# Swapping residues in a nanobody against a YdhG-like protein

The target is a YdhG-like domain-containing protein from Actinomycetes.

Target sequence: MGDVDKILEKGGALTRQVHELLLELFPDAVLTADDENIGYGTTTGYKGLKFTVAPFSGYVRLGIAGGAALDDPANLMQGTGKVHRHLKVRSAGQLADPALRDLLAAALE

Starting nanobody, numbered sequentially along the chain: EVKLVESGGGLVQPGGSLRLSCAASGFTSDIDLMGWYRQTPGKQRDLVADIDDDGNTDYGDSVKGRFTISRDNTKNTVYLQMNSLKPEDTAVYYCAALDDARFGTLYWGQGTQVTVSS

Computed backbone of the complex, before any changes:
């Protein structure tokens, strides 16, 4: 998992904070990585993947498997796909929002 | 084979305009999101703008009001109109796309250079 560490190092504090929140909610996550994304899933395969994290300048892109089927009363998610959603995390303040935590917990069921 | 092909980059004077285009082909799912990122050497890629297939847009703070993203879903093509260009806009501009099959993982074009210099 050296590639996970490379992405965390590139992403800095905000990426580490998103990573820590995901591990708090999903402590049994099987971690994978490619050149850009950390994957959080039930297996190493794409089939079991629940979240992805990719750092960019000024934000972290958080992918949510099955997000289209989730209630999103705080309107946090973006995307128009049939199955998946994503959101941009631009600050640590967003991670403190209980609506975000509830949404991520719902994605795990 | 998925391909994203950018065009329209070049050299322009400060205050000038450019229009970038990116045509997507080879996707087997609907393309949820298309957009533009830019990168200077040694830096992470920075969001310039993205647009979903309903037309909802997001812009980087430094380009709001100067750049306009648009999309033609019948051609799977995204455009970036760049007005009032500044030297700080100099970068390689990459087209990006996200389809429903690869949530969180973007497809990337090869990039087109935009240089804003007197």
């Amino acid at each position: 998992m050296g590639d996970v560490d490379k992405i965390l190092e590139k992403g800095g504090a905000l990426t580490r904070q998103v990573h820590e929140l995901l591990l708090e909610l999903f402590p049994d996550a099987v971690l994978t990585a490619d050149d850009e994304n950390i994957g959080y899933g039930t297996t190493t395969g794409y089939k079991g993947l629940k979240f992805t994290v990719a750092p960019f300048s000024g934000y972290v892109r958080l992918g949510i498997a099955g997000g289209a089927a989730l209630d999103d009363p705080a309107n946090l998610m973006q995307g128009t796909g049939k199955v998946h959603r994503h959101l941009k995390v631009r600050s640590a303040g967003q991670l403190a929002d209980p609506a975000l935590r509830d949404l991520l917990a719902a994605a795990l069921e | 084979e998925v391909k994203l092909v950018e065009s329209g980059g070049g050299l322009v004077q400060p205050g000038g305009s450019l229009r970038l285009s990116c045509a997507a082909s080879g996707f087997t799912s609907d393309i949820d999101l298309m957009g533009w990122y830019r990168q200077t050497p040694g830096k992470q890629r920075d969001l310039v703008a993205d647009i979903d297939d309903d037309g909802n847009t997001d812009y980087g703070d430094s380009v709001k009001g100067r750049f306009t993203i648009s999309r033609d879903n019948t051609k799977n093509t995204v455009y970036l109109q760049m007005n009032s260009l500044k030297p700080e806009d100099t970068a390689v501009y990459y087209c990006a796309a996200l389809d429903d099959a690869r949530f969180g993982t973007l497809y990337w074009g090869q990039g087109t250079q935009v240089t804003v210099s007197s």

Every structure and every effect on binding described here is a computational prediction, and none has been measured.

## CDR1 and CDR3 beside the target's loop and helix

The binder's D32, in CDR1, rests on the target loop G79, T80 and G81 and hydrogen-bonds to both the side chain and the backbone of T80. In which direction does D32S push predicted binding? Downward. The mutant has no reliable pose, perhaps because serine is too short to make both bonds. The starting design remains the parent sequence, the best so far, on which the next swap is made.

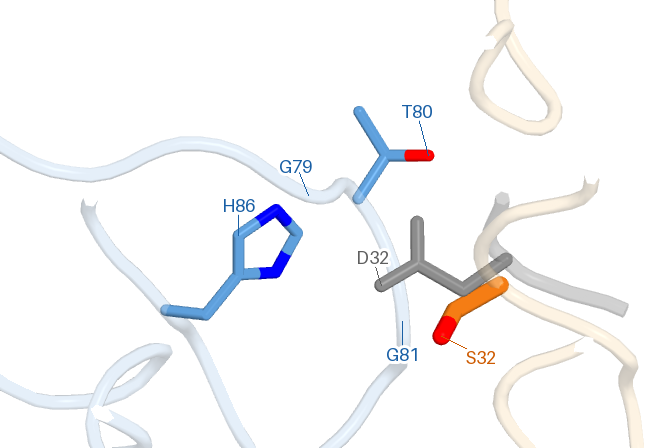
D32S near target G79, T80, G81 and H86, with the old side chain gray, the new one orange and target residues blue. Each close-up shows one of several predicted models, with close polar atoms joined by dashes; the discussion ignores those that don't recur across predictions.

In CDR3, the backbone of the binder's A101 hydrogen-bonds to target Y46, which lies in a helix. Does the A101G mutant enhance binding? No, predicted binding is about the same. Glycine only grazes Y46, but the backbone of binder D100 now bonds to it, suggesting that the loop can rearrange to compensate.

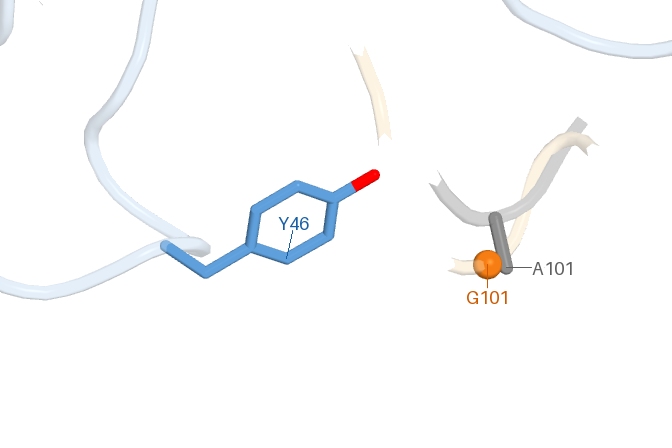
A101G beside target Y46.

The binder's D100 lies against target G81, K82 and V83 and hydrogen-bonds to the backbone of K82, V83 and H84. Does D100M reduce binding? Yes, the predicted loss is large, and the binder cannot be placed with confidence. A carboxylate can accept several backbone hydrogen bonds at once, a job methionine probably cannot take over.

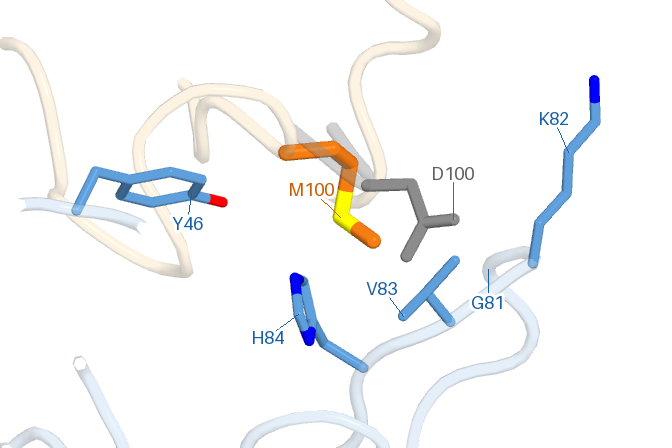
D100M with target Y46 and G81 through H84.

Back in CDR1, the binder's D30 only brushes target K82. Is the D30N mutant a stronger binder? No, it is predicted to be weaker, with no dependable pose. So faint a contact explains little, though losing a negative charge near a lysine may matter.

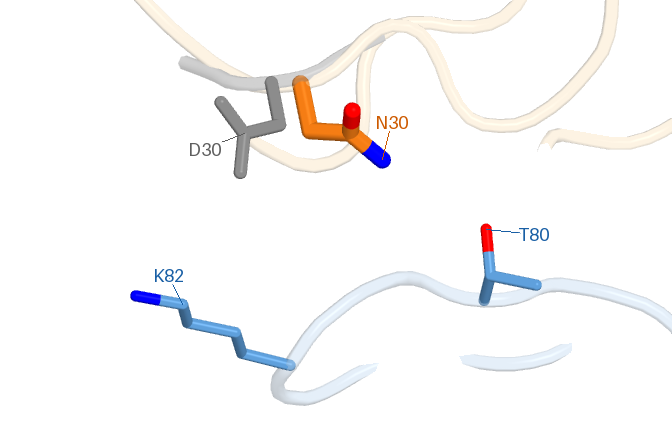
D30N near target T80 and K82.

D30E lengthens the same binder side chain, at the edge of target K82, and keeps its charge. In which direction does it push binding? Nowhere much; the prediction stays put. Glutamate makes no lasting contact with the target. Together, the two swaps suggest that charge counts for more here than an exact fit.

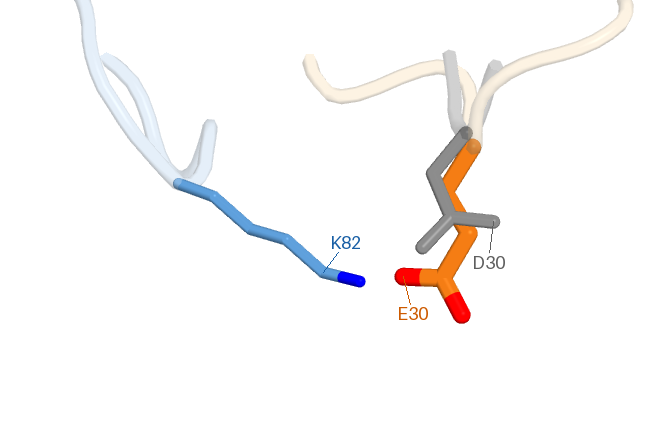
D30E near target K82.

The binder's L33 sits just within reach of target R61 and H86. Does the L33D mutant enhance binding? No, computed binding is essentially unaltered. Aspartate forms a salt bridge with R61 and a hydrogen bond to H86, but binder D100 loses its bonds to the backbone of target V83 and H84. The gains and losses may cancel.

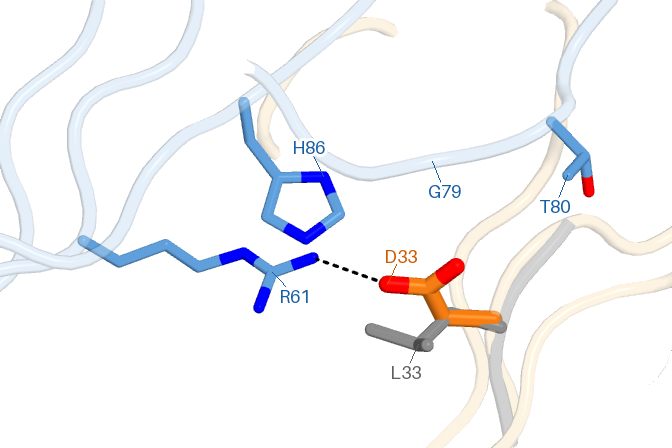
L33D among target R61, G79, T80 and H86.

## CDR3 against the target's strands

The binder's L106 leans on F56, an aromatic residue in a target strand. Does L106E reduce binding? Yes, predicted binding falls sharply, and no trustworthy pose emerges. Leucine is a natural partner for a phenyl ring, whereas glutamate would probably have to shed water to sit there and gain little in return.

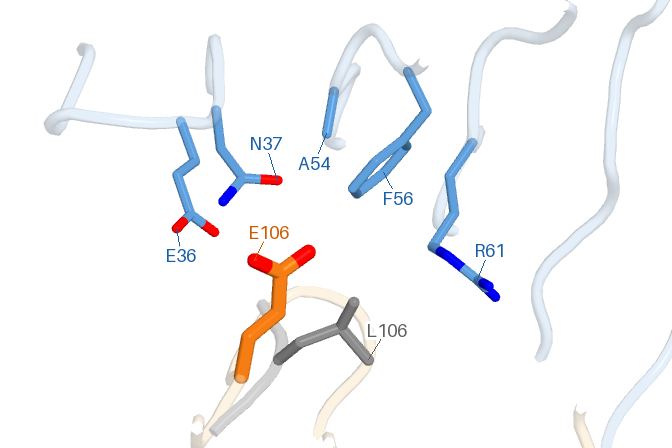
L106E laid onto the parent sequence's pose, with target E36, N37, F56 and R61.

The binder's F103 fills a pocket formed by target L49, K50, F51, T52, G63, I64, A65 and H84, while its backbone bonds to target Y46. Is the F103E mutant a stronger binder? No, it is predicted to be far weaker, and its placement is uncertain. The likely cost is burying a charge in largely nonpolar surroundings. The parent sequence is still the starting design.

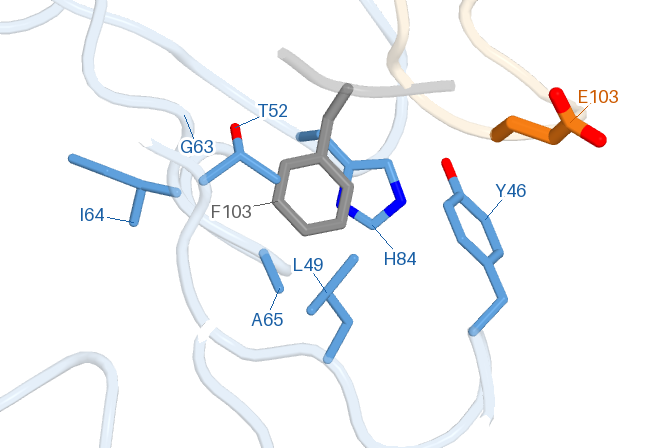
F103E laid onto the parent sequence's pose, with target L49, T52, I64 and H84.

## Around the target's T80 loop and the pocket

In CDR2, the binder's D53 hydrogen-bonds to target T80. In which direction does D53S push predicted binding? Upward, and this mutant becomes the parent sequence. Serine keeps the bond, while target Y46 gains contact with binder F103 and loses a bond to the backbone of binder R102. These changes do not clearly explain the gain, though removing a charge from between binder D52 and D54 may ease repulsion.

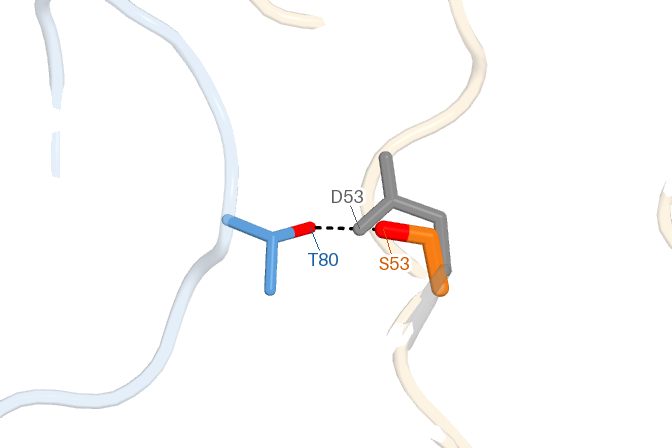
D53S beside target T80.

The ring of binder F103 now touches target Y46 as well as pocket residues such as L49, I64 and H84. Does the F103L mutant enhance binding? Yes, it enhances predicted binding, so the parent sequence now carries D53S/F103L. Leucine reaches the same target residues and its backbone bonds to Y46, although binder T105 loses its bond to target N37. A smaller, more flexible hydrophobic group may settle into the pocket more easily.

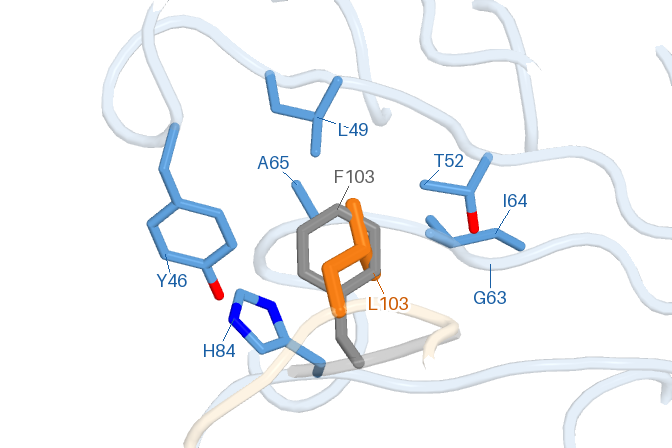
F103L among target Y46, L49, T52, I64 and H84.

The binder's D52, in CDR2, presses against target T80. Does D52P reduce binding? Yes, the prediction is that it does. Proline keeps only a glancing contact with T80, possibly because its ring restricts the backbone shape that CDR2 needs to meet the target loop.

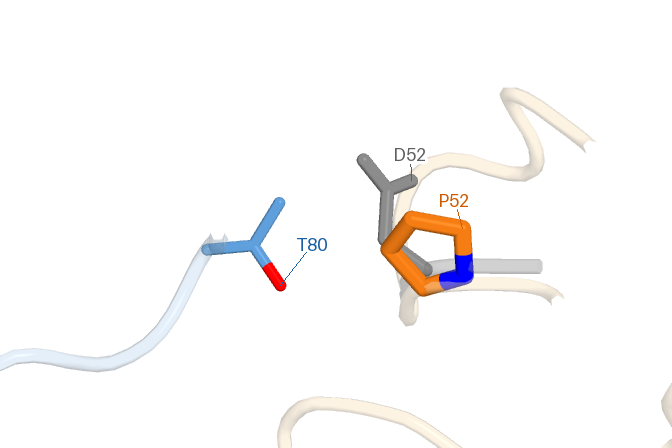
D52P beside target T80.

In this parent sequence, the binder's L33 rests on target H86. Is the L33G mutant a stronger binder? No, it is expected to bind about as well, and leucine stays. Glycine has no persistent contact, and binder L98 also leaves H86, but binder D32 gains a bond to the backbone of target G81. The side chain at position 33 seems to contribute little overall.

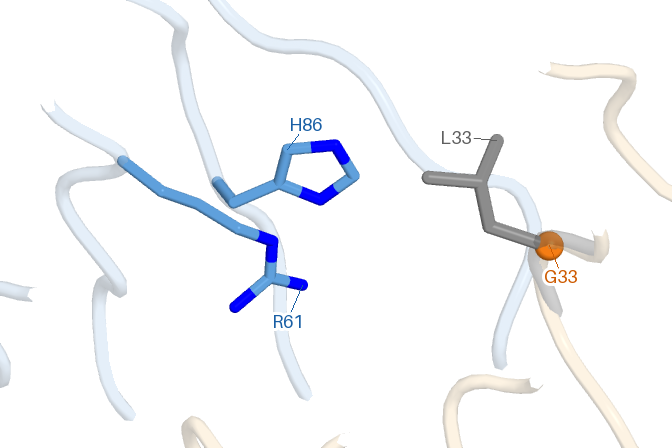
L33G near target R61 and H86.

## Nonpolar and charged patches on the strands

L106G removes the binder side chain that lies against target F56. In which direction does it push computed binding? Downward. Glycine makes no stable contact, and a new one between binder L98 and target R61 apparently does not make up the difference. Both swaps at position 106 suggest that F56 needs a nonpolar partner.

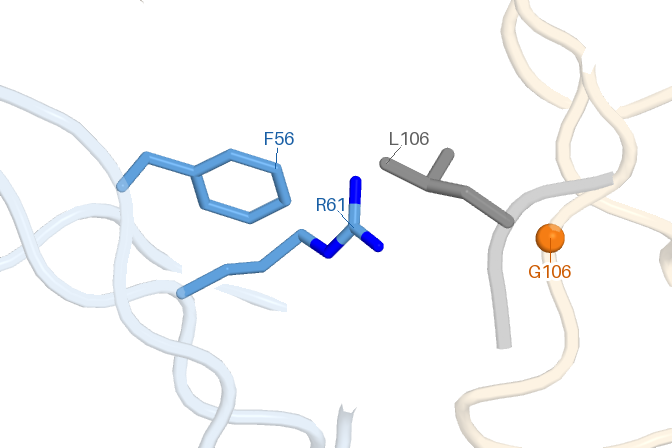
L106G near target F56 and R61.

The binder's L103 touches target Y46, L49, F51, T52, G63, I64, A65 and H84. Does the L103Y mutant enhance binding? No, it greatly reduces predicted binding. Of those partners, tyrosine keeps only L49, A65 and H84, and binder Y37 loses its bond to target R61. A ring tipped with a hydroxyl is probably too long and too polar to seat fully.

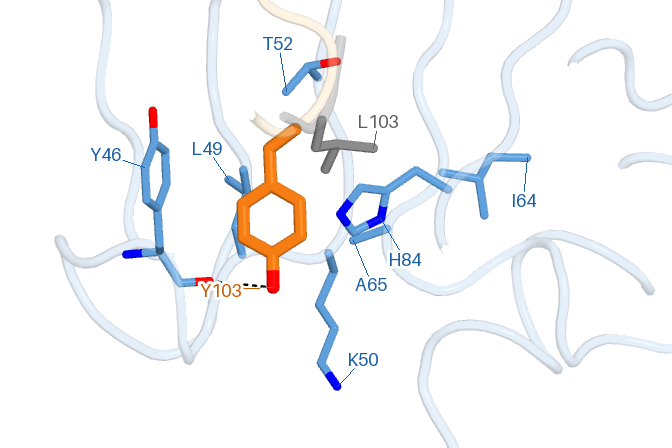
L103Y among target Y46, L49, T52, A65 and H84.

The binder's D58, in CDR2, forms salt bridges with target K88 and R90. Does D58Q reduce binding? Yes, the predicted drop is steep, and the complex has no convincing pose. Glutamine can make hydrogen bonds but has no charge, which is presumably what this basic patch calls for.

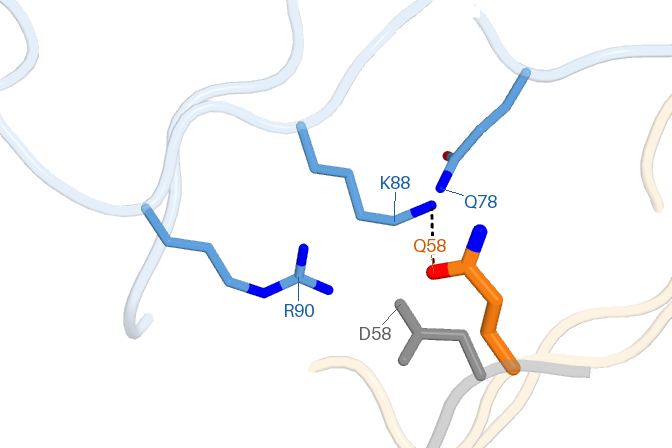
D58Q with target Q78, K88 and R90.

Also in CDR2, the binder's D50 makes salt bridges with target R61 and K88. Is the D50M mutant a stronger binder? No, it is modelled as a weaker one. The pose shifts and methionine meets target F56. Binder D32 pairs with R61 instead, giving up its hydrogen bonds to target T80. The acid at position 50 thus appears to help hold the binder in register.

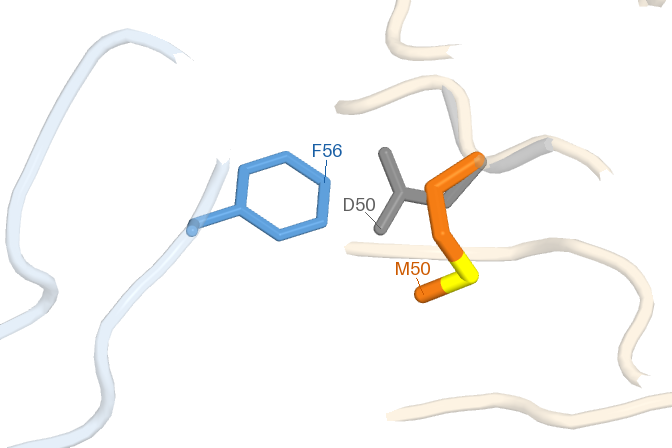
D50M near target F56, with the old binder laid onto the new pose.

## The tip of CDR3

L103V shortens the binder residue that spans the pocket from target F51 to H84 and bonds through its backbone to target Y46. In which direction does it push predicted binding? Strongly upward, and valine joins the parent sequence. It keeps the pocket contacts except F51, and its backbone now bonds to target T52 in place of Y46. Binder Q44 also gains a bond to the backbone of target K10. Valine's compact, branched shape may let CDR3 lie more snugly along the target strand.

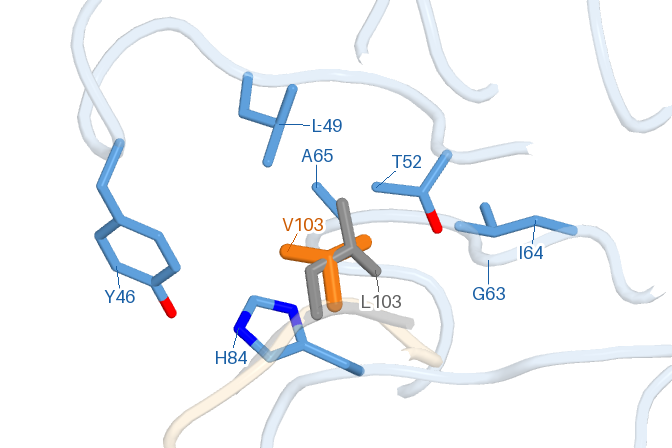
L103V among target Y46, L49, T52, G63, I64, A65 and H84.

Next door, the binder's G104 lightly touches target T52, R61, G63 and H86. Does the G104W mutant enhance binding? No, predicted binding is much reduced. Tryptophan lies against target L49, T52, G63, I64, A65 and H84, while target R61 loses its links to binder Y37 and D50. The bulky ring probably competes with binder V103 for the pocket and disturbs the polar network beside it.

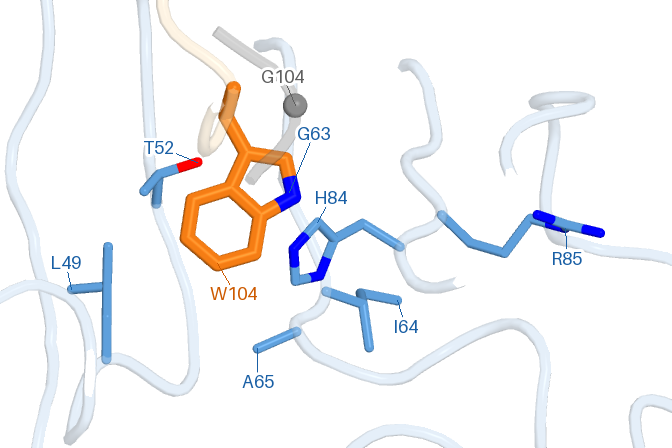
G104W among target L49, T52, G63, I64, A65 and H84.

## The whole interface

The best design in the series is D53S/F103V relative to the start, and it is predicted to bind far better than the starting nanobody.

Its sequence: EVKLVESGGGLVQPGGSLRLSCAASGFTSDIDLMGWYRQTPGKQRDLVADIDSDGNTDYGDSVKGRFTISRDNTKNTVYLQMNSLKPEDTAVYYCAALDDARVGTLYWGQGTQVTVSS

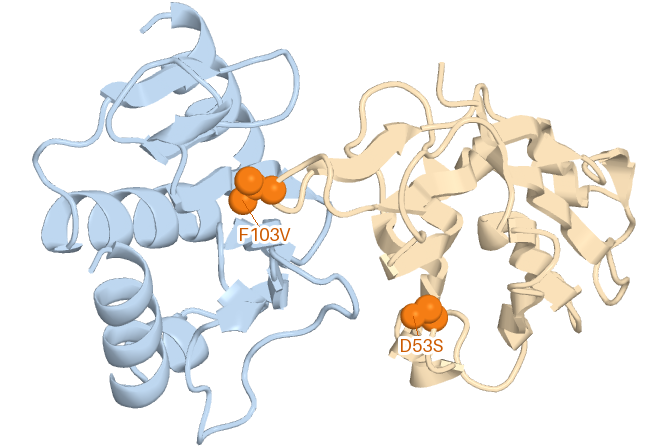
The final complex, with the target pale blue, the binder pale orange and the side chains changed by D53S/F103V as orange spheres.

The predictions favor a compact hydrophobic residue at binder position 103, in the pocket around target L49, T52 and I64. Valine ranks above leucine and leucine above phenylalanine, while glutamate and tyrosine fare very poorly. Nearby, they favor glycine over a bulky ring at binder position 104, and leucine at 106 to cover target F56. The binder's framework residues Y37 and W108 also contact F56, though neither is varied here.

Around this core, the predictions favor aspartates with definite partners: binder D32 for target T80, binder D50 for target R61 and K88, binder D58 for target K88 and R90, and binder D100 for the target backbone from K82 to H84. They also prefer either acid to asparagine at binder position 30 and serine to aspartate at 53, while position 33 is tolerant. The swaps to avoid are those that replace the anchoring aspartates with neutral residues, put a charge against the nonpolar patches, uncover target F56, crowd the pocket or place proline at binder position 52.